Researcher: The target is the Fe-S cluster assembly protein HesB from Nocardioides plantarum: MLTLTENASTIVRDITAQPEHTETAGLRIAADGDPSSFTIAPVTGAEPADLVVEQAGATVFLDEGAAEVLDDKILDAAIDDQGRVEFALAHQA

The starting binder is a nanobody: EVQLLESGGGLVQAGDSLRLSCAASGRTSSIRTMGWFRQAPGKEREFVAAIKLSKDDPYYADSVKGRFTISRDNAKNTVYLQMNSLKPEDTAIYYCAADTAIRLGIPYRESDYDYWGQGTQVTVSS

Where do they meet?

Modeller: The site includes target strands bearing the hydrophobic Phe38, Ile40, Val85 and Phe87, with Arg84 and Glu86 alongside and an acidic loop carrying Asp32 and Asp34. Numbering runs sequentially along each chain, without an antibody scheme. All structures and effects on binding here are computed, and none is measured.

Researcher: What does Gly105Arg/Arg109Gln do in the binder's CDR3?

Modeller: It is predicted to be strongly deleterious. In the parent sequence, meaning the best design so far, Gly105 grazes target Ser36 and Ser37, and Arg109 forms a salt bridge with target Asp34. The variant cannot be placed reliably, so crowding at 105 and lost charge pairing at 109 are only possible causes.

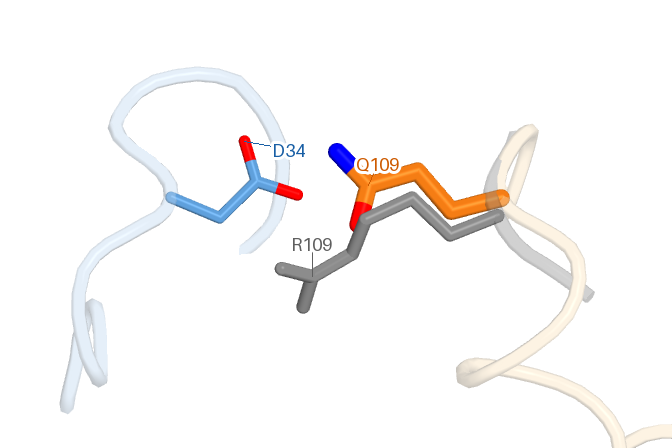
Arg109Gln near target Asp34, overlaid on the parent's pose, with the old side chain gray, the new one orange and the target blue. Dashes in these pictures mark polar contacts in a single prediction; the description keeps to bonds found in a majority of the models.

Researcher: And Lys52Arg/Asp114Asn, in CDR2 and CDR3?

Modeller: This pair is predicted to be deleterious. Neither original residue touches the target consistently, and the variant's pose is uncertain, so the contacts offer no explanation.

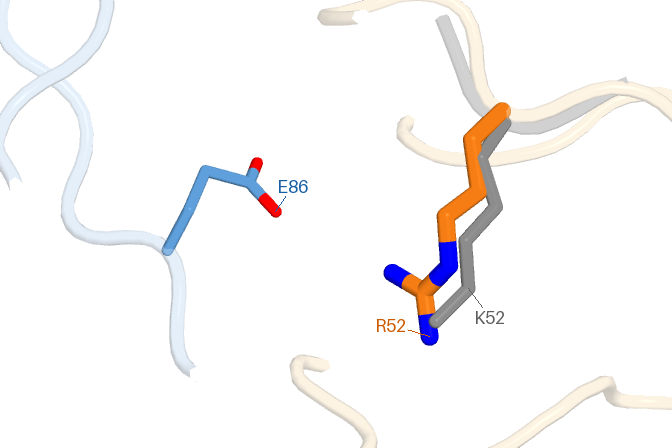
Lys52Arg beside target Glu86.

Researcher: What about Arg32Asn in CDR1?

Modeller: The prediction is strongly deleterious. Binder Arg32 forms a salt bridge with target Glu86, hydrogen-bonds to the backbone of target Val85 and rests against target Arg84 despite their like charges. Asparagine is probably too short to replace it and lacks the charge, though no dependable pose confirms this.

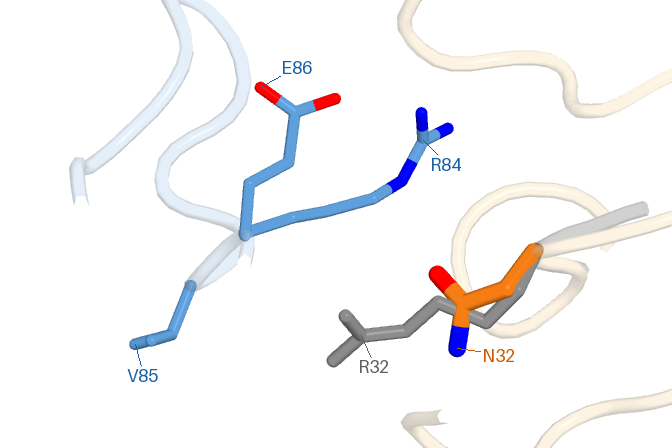
Arg32Asn with target Arg84, Val85 and Glu86.

Researcher: How does Ser29Val/Ile102Leu fare, in CDR1 and CDR3?

Modeller: It is predicted to be neutral, and the parent sequence stays. Binder position 29 bonds to target Arg84 through its backbone, which valine also does. Leu102, like isoleucine, lies against target Ile40 and Phe87 and shares a backbone hydrogen bond with Ile40, as suits a swap between similar hydrophobic side chains.

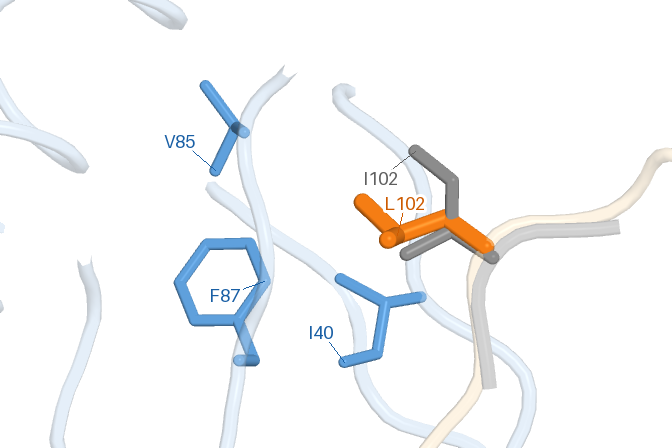
Ile102Leu with target Ile40, Val85 and Phe87.

Researcher: What comes of Arg109Lys/Asp114Asn in CDR3?

Modeller: A deleterious effect is predicted, with no trustworthy pose. Lysine keeps the charge but may not reproduce arginine's bridging geometry at target Asp34. Binder Asp114 has no stable contact, yet its substitution appears in two unfavorable variants, so lysine cannot take the blame alone.

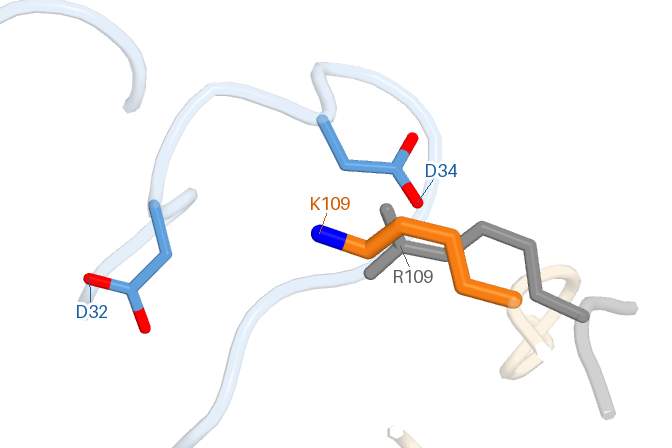
Arg109Lys near target Asp32 and Asp34.

Researcher: And Ala101Thr/Ile102Trp, in the same loop?

Modeller: This variant is predicted to be beneficial and becomes the parent sequence. Thr101 meets target Thr39, where alanine had no lasting contact. Trp102 retains the contacts with target Ile40 and Phe87, extends to Ile15, Pro42 and Val85, and hydrogen-bonds to the Val85 backbone. Its large ring, with an NH donor, plausibly fills this hydrophobic pocket better, although the two substitutions are not separated here.

Elsewhere, binder Thr28 replaces Ser29 in bonding to target Arg84, binder Ser54 meets target Asp80, and binder Arg32 loses its hydrogen bond and salt bridge.

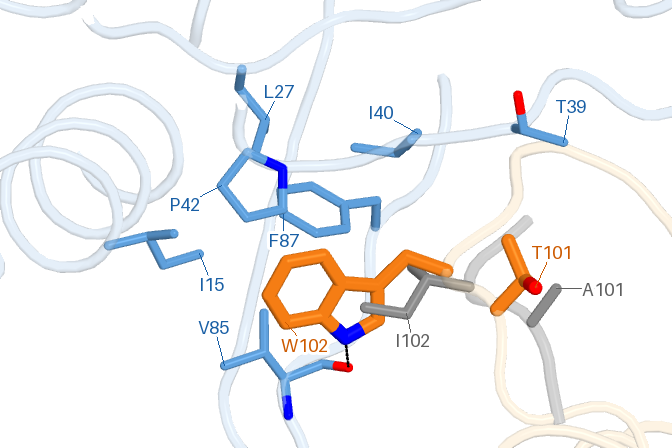
Ala101Thr/Ile102Trp among target residues including Ile15, Thr39, Ile40, Pro42, Val85 and Phe87.

Researcher: What happens with Arg103Phe/Gly105Asp, also in CDR3?

Modeller: Together they are predicted to be strongly deleterious. In the parent, Arg103 leans on target Thr39 and Gly105 brushes target Ser36. The variant's placement is unresolved, but removing a positive charge and adding a negative one could be costly near the target's acidic loop.

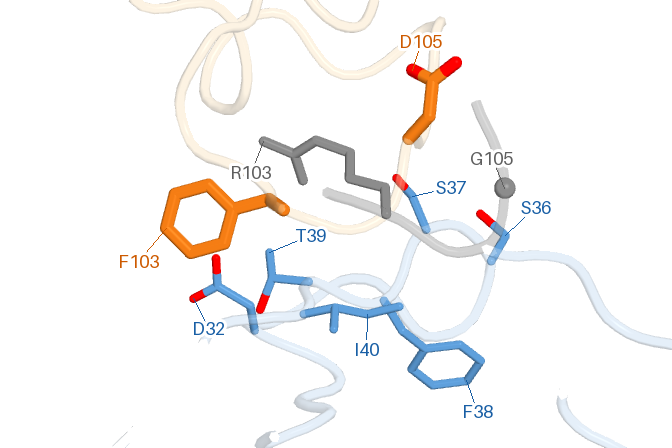
Arg103Phe/Gly105Asp overlaid on the parent's pose, near target Asp32, Ser36 and Thr39.

Researcher: And Trp102Ile/Tyr108Glu in that loop?

Modeller: That is also predicted to be strongly deleterious, and no clear pose emerges. It removes the tryptophan ring from the pocket, and Tyr108, which touches and hydrogen-bonds to target Asp34, gives way to a carboxylate that could repel it. Either change may contribute.

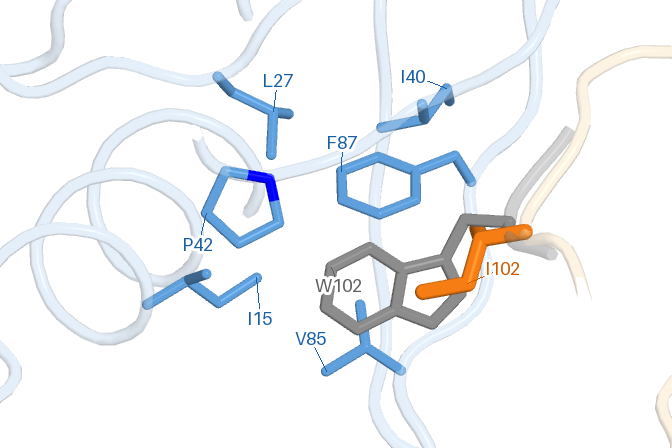
Trp102Ile with target Ile15, Leu27, Ile40, Pro42, Val85 and Phe87.

Researcher: What does Asp112Arg do, further along CDR3?

Modeller: It is predicted to be deleterious. Asp112 has no persistent contact, whereas arginine lies against target Asp32, forming a salt bridge and a hydrogen bond to its backbone. Meanwhile, binder Thr28 loses its bond to target Arg84. That loss may matter, but the contacts do not fully explain the result.

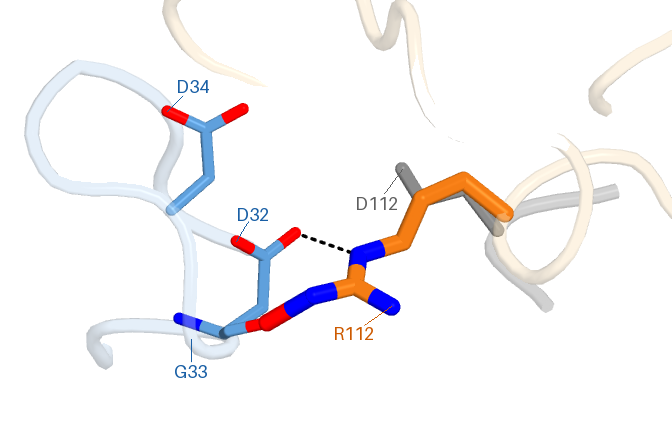
Asp112Arg beside target Asp32, Gly33 and Asp34.

Researcher: How about Asp56Gly in CDR2?

Modeller: The substitution is predicted to be beneficial and is carried forward. Neither residue holds a target contact, so the reason is unclear. Glycine might ease a loop turn, or shedding a negative charge might suit this acidic surface.

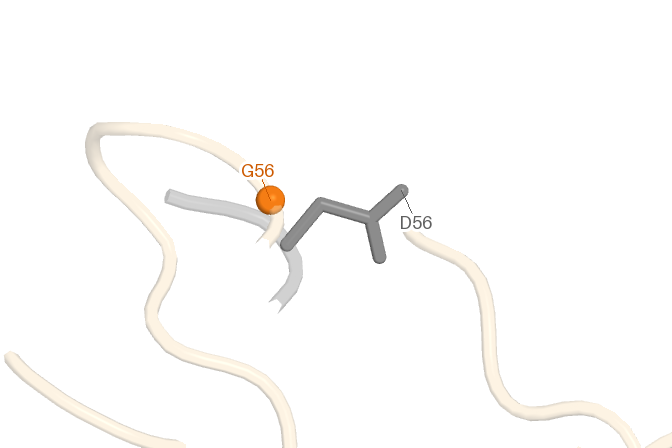
Asp56Gly, with no target residue near enough to draw.

Researcher: And Ser54Ala/Ile106Pro, in CDR2 and CDR3?

Modeller: Predicted to be beneficial, this pair joins the parent sequence. Ala54 gives up serine's hydrogen bond to target Glu86 but still touches Asp80 and Glu86 and adds Arg84. Binder Lys55 now meets target Ala78 and Glu86, with a backbone hydrogen bond to the latter. Pro106 skims target Ser36, where isoleucine had no regular contact. Closer seating of CDR2 or stiffening of CDR3 could account for the gain.

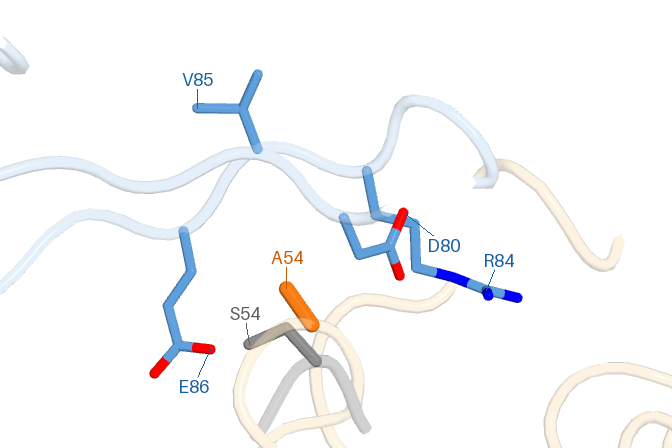
Ser54Ala with target Asp80, Arg84, Val85 and Glu86.

Researcher: What does Trp102Leu do on its own?

Modeller: It is predicted to be strongly deleterious. Leucine keeps the backbone bond to target Ile40 and still touches Ile40 and Phe87, but loses Ile15 and Val85, including the hydrogen bond to Val85. Since leucine and isoleucine behaved alike earlier, tryptophan's extra reach and donor seem to be what count.

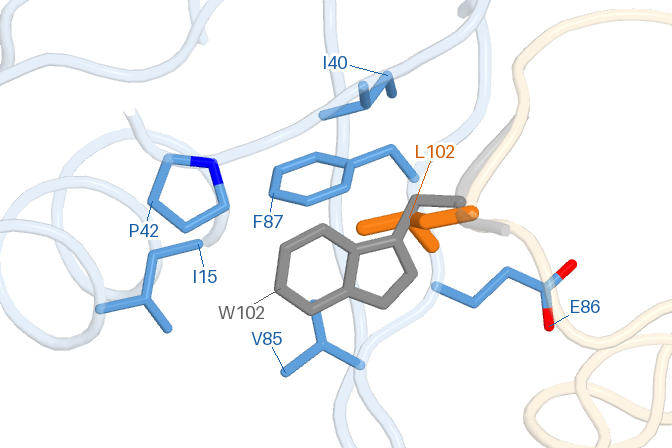
Trp102Leu among target residues including Ile15, Ile40, Val85 and Phe87.

Researcher: What about Gly105Arg/Arg109Asp?

Modeller: The predicted effect is strongly deleterious. In this parent, Arg109 forms salt bridges with target Asp32 and Asp34 and hydrogen-bonds to Ser37 and the Asp32 backbone. Aspartate keeps none of these. Whereas Gly105 only grazes target Ser36, Arg105 takes over the bonds to Asp32 and touches Ser37, apparently without compensating. Binder Leu104 also loses target Ile29 and Leu75, and binder Ala54 loses target Asp80.

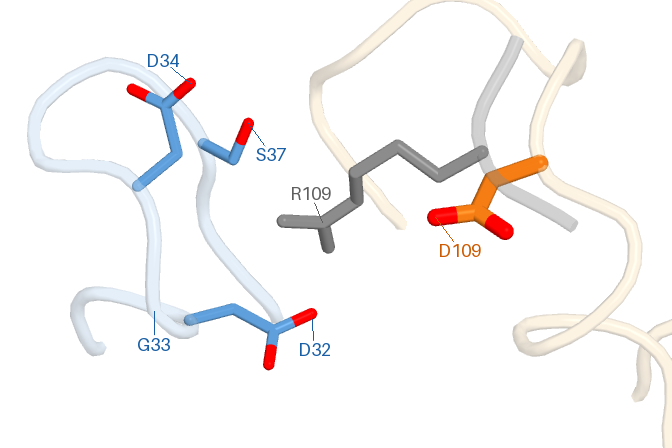
Arg109Asp near target Asp32, Gly33, Asp34 and Ser37.

Researcher: And Arg103Met/Gly105Ser?

Modeller: This too is predicted to be strongly deleterious, leaving the pose in doubt. Arg103 by now forms a salt bridge with target Asp32, which uncharged methionine cannot do. Serine might also crowd target Ser36 or restrict a turn that glycine allows.

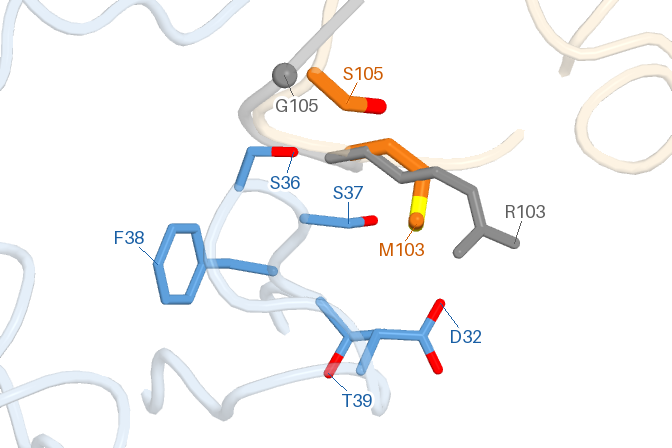
Arg103Met/Gly105Ser with target Asp32, Ser36, Ser37, Phe38 and Thr39.

Researcher: How does Met34Val/Leu104Ile fare, in CDR1 and CDR3?

Modeller: It is predicted to be neutral and is not kept. Binder position 34 makes no sustained contact either way. Leu104 nestles among target Ile29, Phe38, Ile40, Leu75, Phe87, Ala88 and Leu89. Isoleucine retains only Phe38, Ile40 and Leu89, plus the backbone hydrogen bond with Phe38, which may be enough.

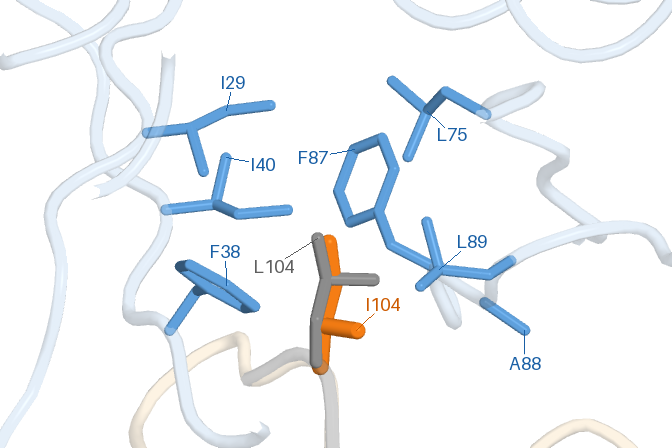
Leu104Ile among target residues including Ile29, Phe38, Ile40, Leu75 and Leu89.

Researcher: What happens with Trp102Phe/Leu104Trp?

Modeller: The pair is predicted to be strongly deleterious. Phenylalanine lacks the donor that Trp102 offers target Val85, while tryptophan may overfill the space Leu104 occupies between target Phe38 and Phe87. Without a reliable pose, both remain inferences.

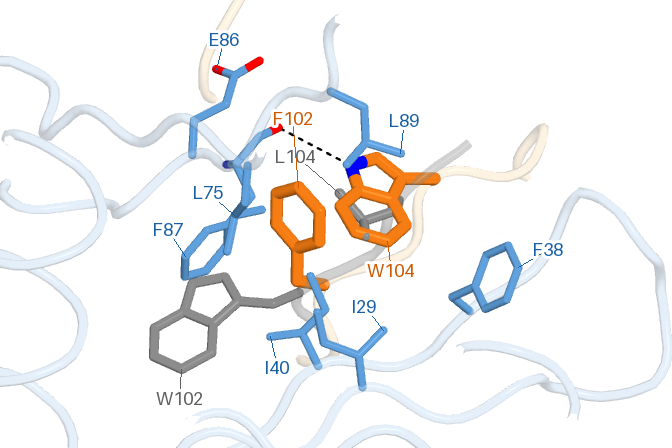
Trp102Phe/Leu104Trp near target Ile29, Phe38, Ile40, Leu75 and Phe87.

Researcher: And Arg103Ile?

Modeller: It is predicted to be strongly deleterious, with no settled pose. Isoleucine cannot keep the salt bridge to target Asp32. This single substitution isolates position 103 and agrees with the phenylalanine and methionine variants, suggesting that a hydrophobic side chain cannot stand in for arginine beside the acidic loop.

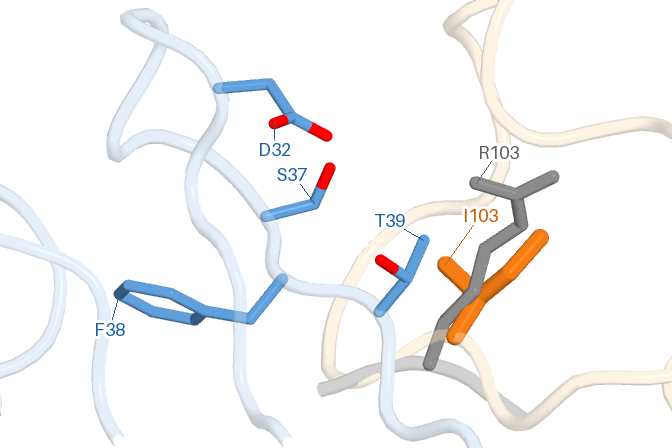
Arg103Ile with target Asp32, Ser37, Phe38 and Thr39.

Researcher: Which design comes out best overall?

Modeller: The one carrying Ser54Ala/Asp56Gly/Ala101Thr/Ile102Trp/Ile106Pro. It is predicted to be far better than the start, with moderate confidence in its modelled interface. Its sequence is: EVQLLESGGGLVQAGDSLRLSCAASGRTSSIRTMGWFRQAPGKEREFVAAIKLAKGDPYYADSVKGRFTISRDNAKNTVYLQMNSLKPEDTAIYYCAADTTWRLGPPYRESDYDYWGQGTQVTVSS

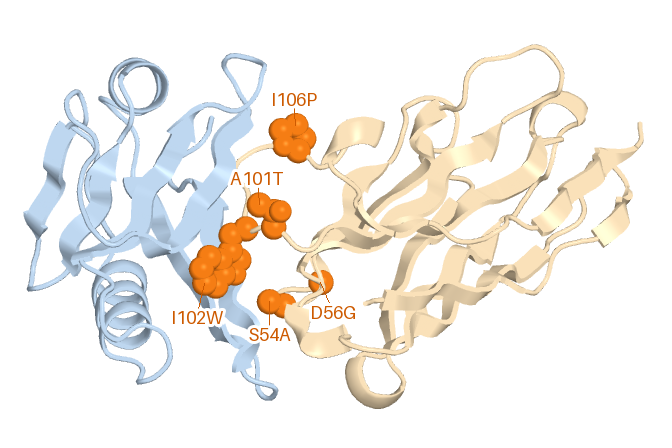
The whole final complex, with the target pale blue, the binder pale orange and side chains that differ from the start as orange spheres.

Researcher: So what does this target want from a binder?

Modeller: The predictions favor a CDR3 that pairs its backbone with target Phe38 and Ile40 and covers the hydrophobic surface around them. That means tryptophan at binder position 102, reaching target Ile15 and Val85, and leucine or isoleucine at 104. They also favor arginines at binder positions 103 and 109 facing target Asp32 and Asp34, although 109 is only ever changed alongside another position.

On the other strand, CDR1 backbone bonds hold target Arg84, while binder Ala54 and Lys55 lie against target Glu86. Binder Gly56 is favored without a contact, whereas Ala54, Thr101 and Pro106 have support only as members of pairs.

The predictions argue against shrinking binder position 102, making 103 hydrophobic or putting arginine at 112, despite its new salt bridge. With less certainty, because the substitutions come in pairs, they also disfavor a bulky ring at 104, replacing Gly105, and acidic residues at 108 or 109.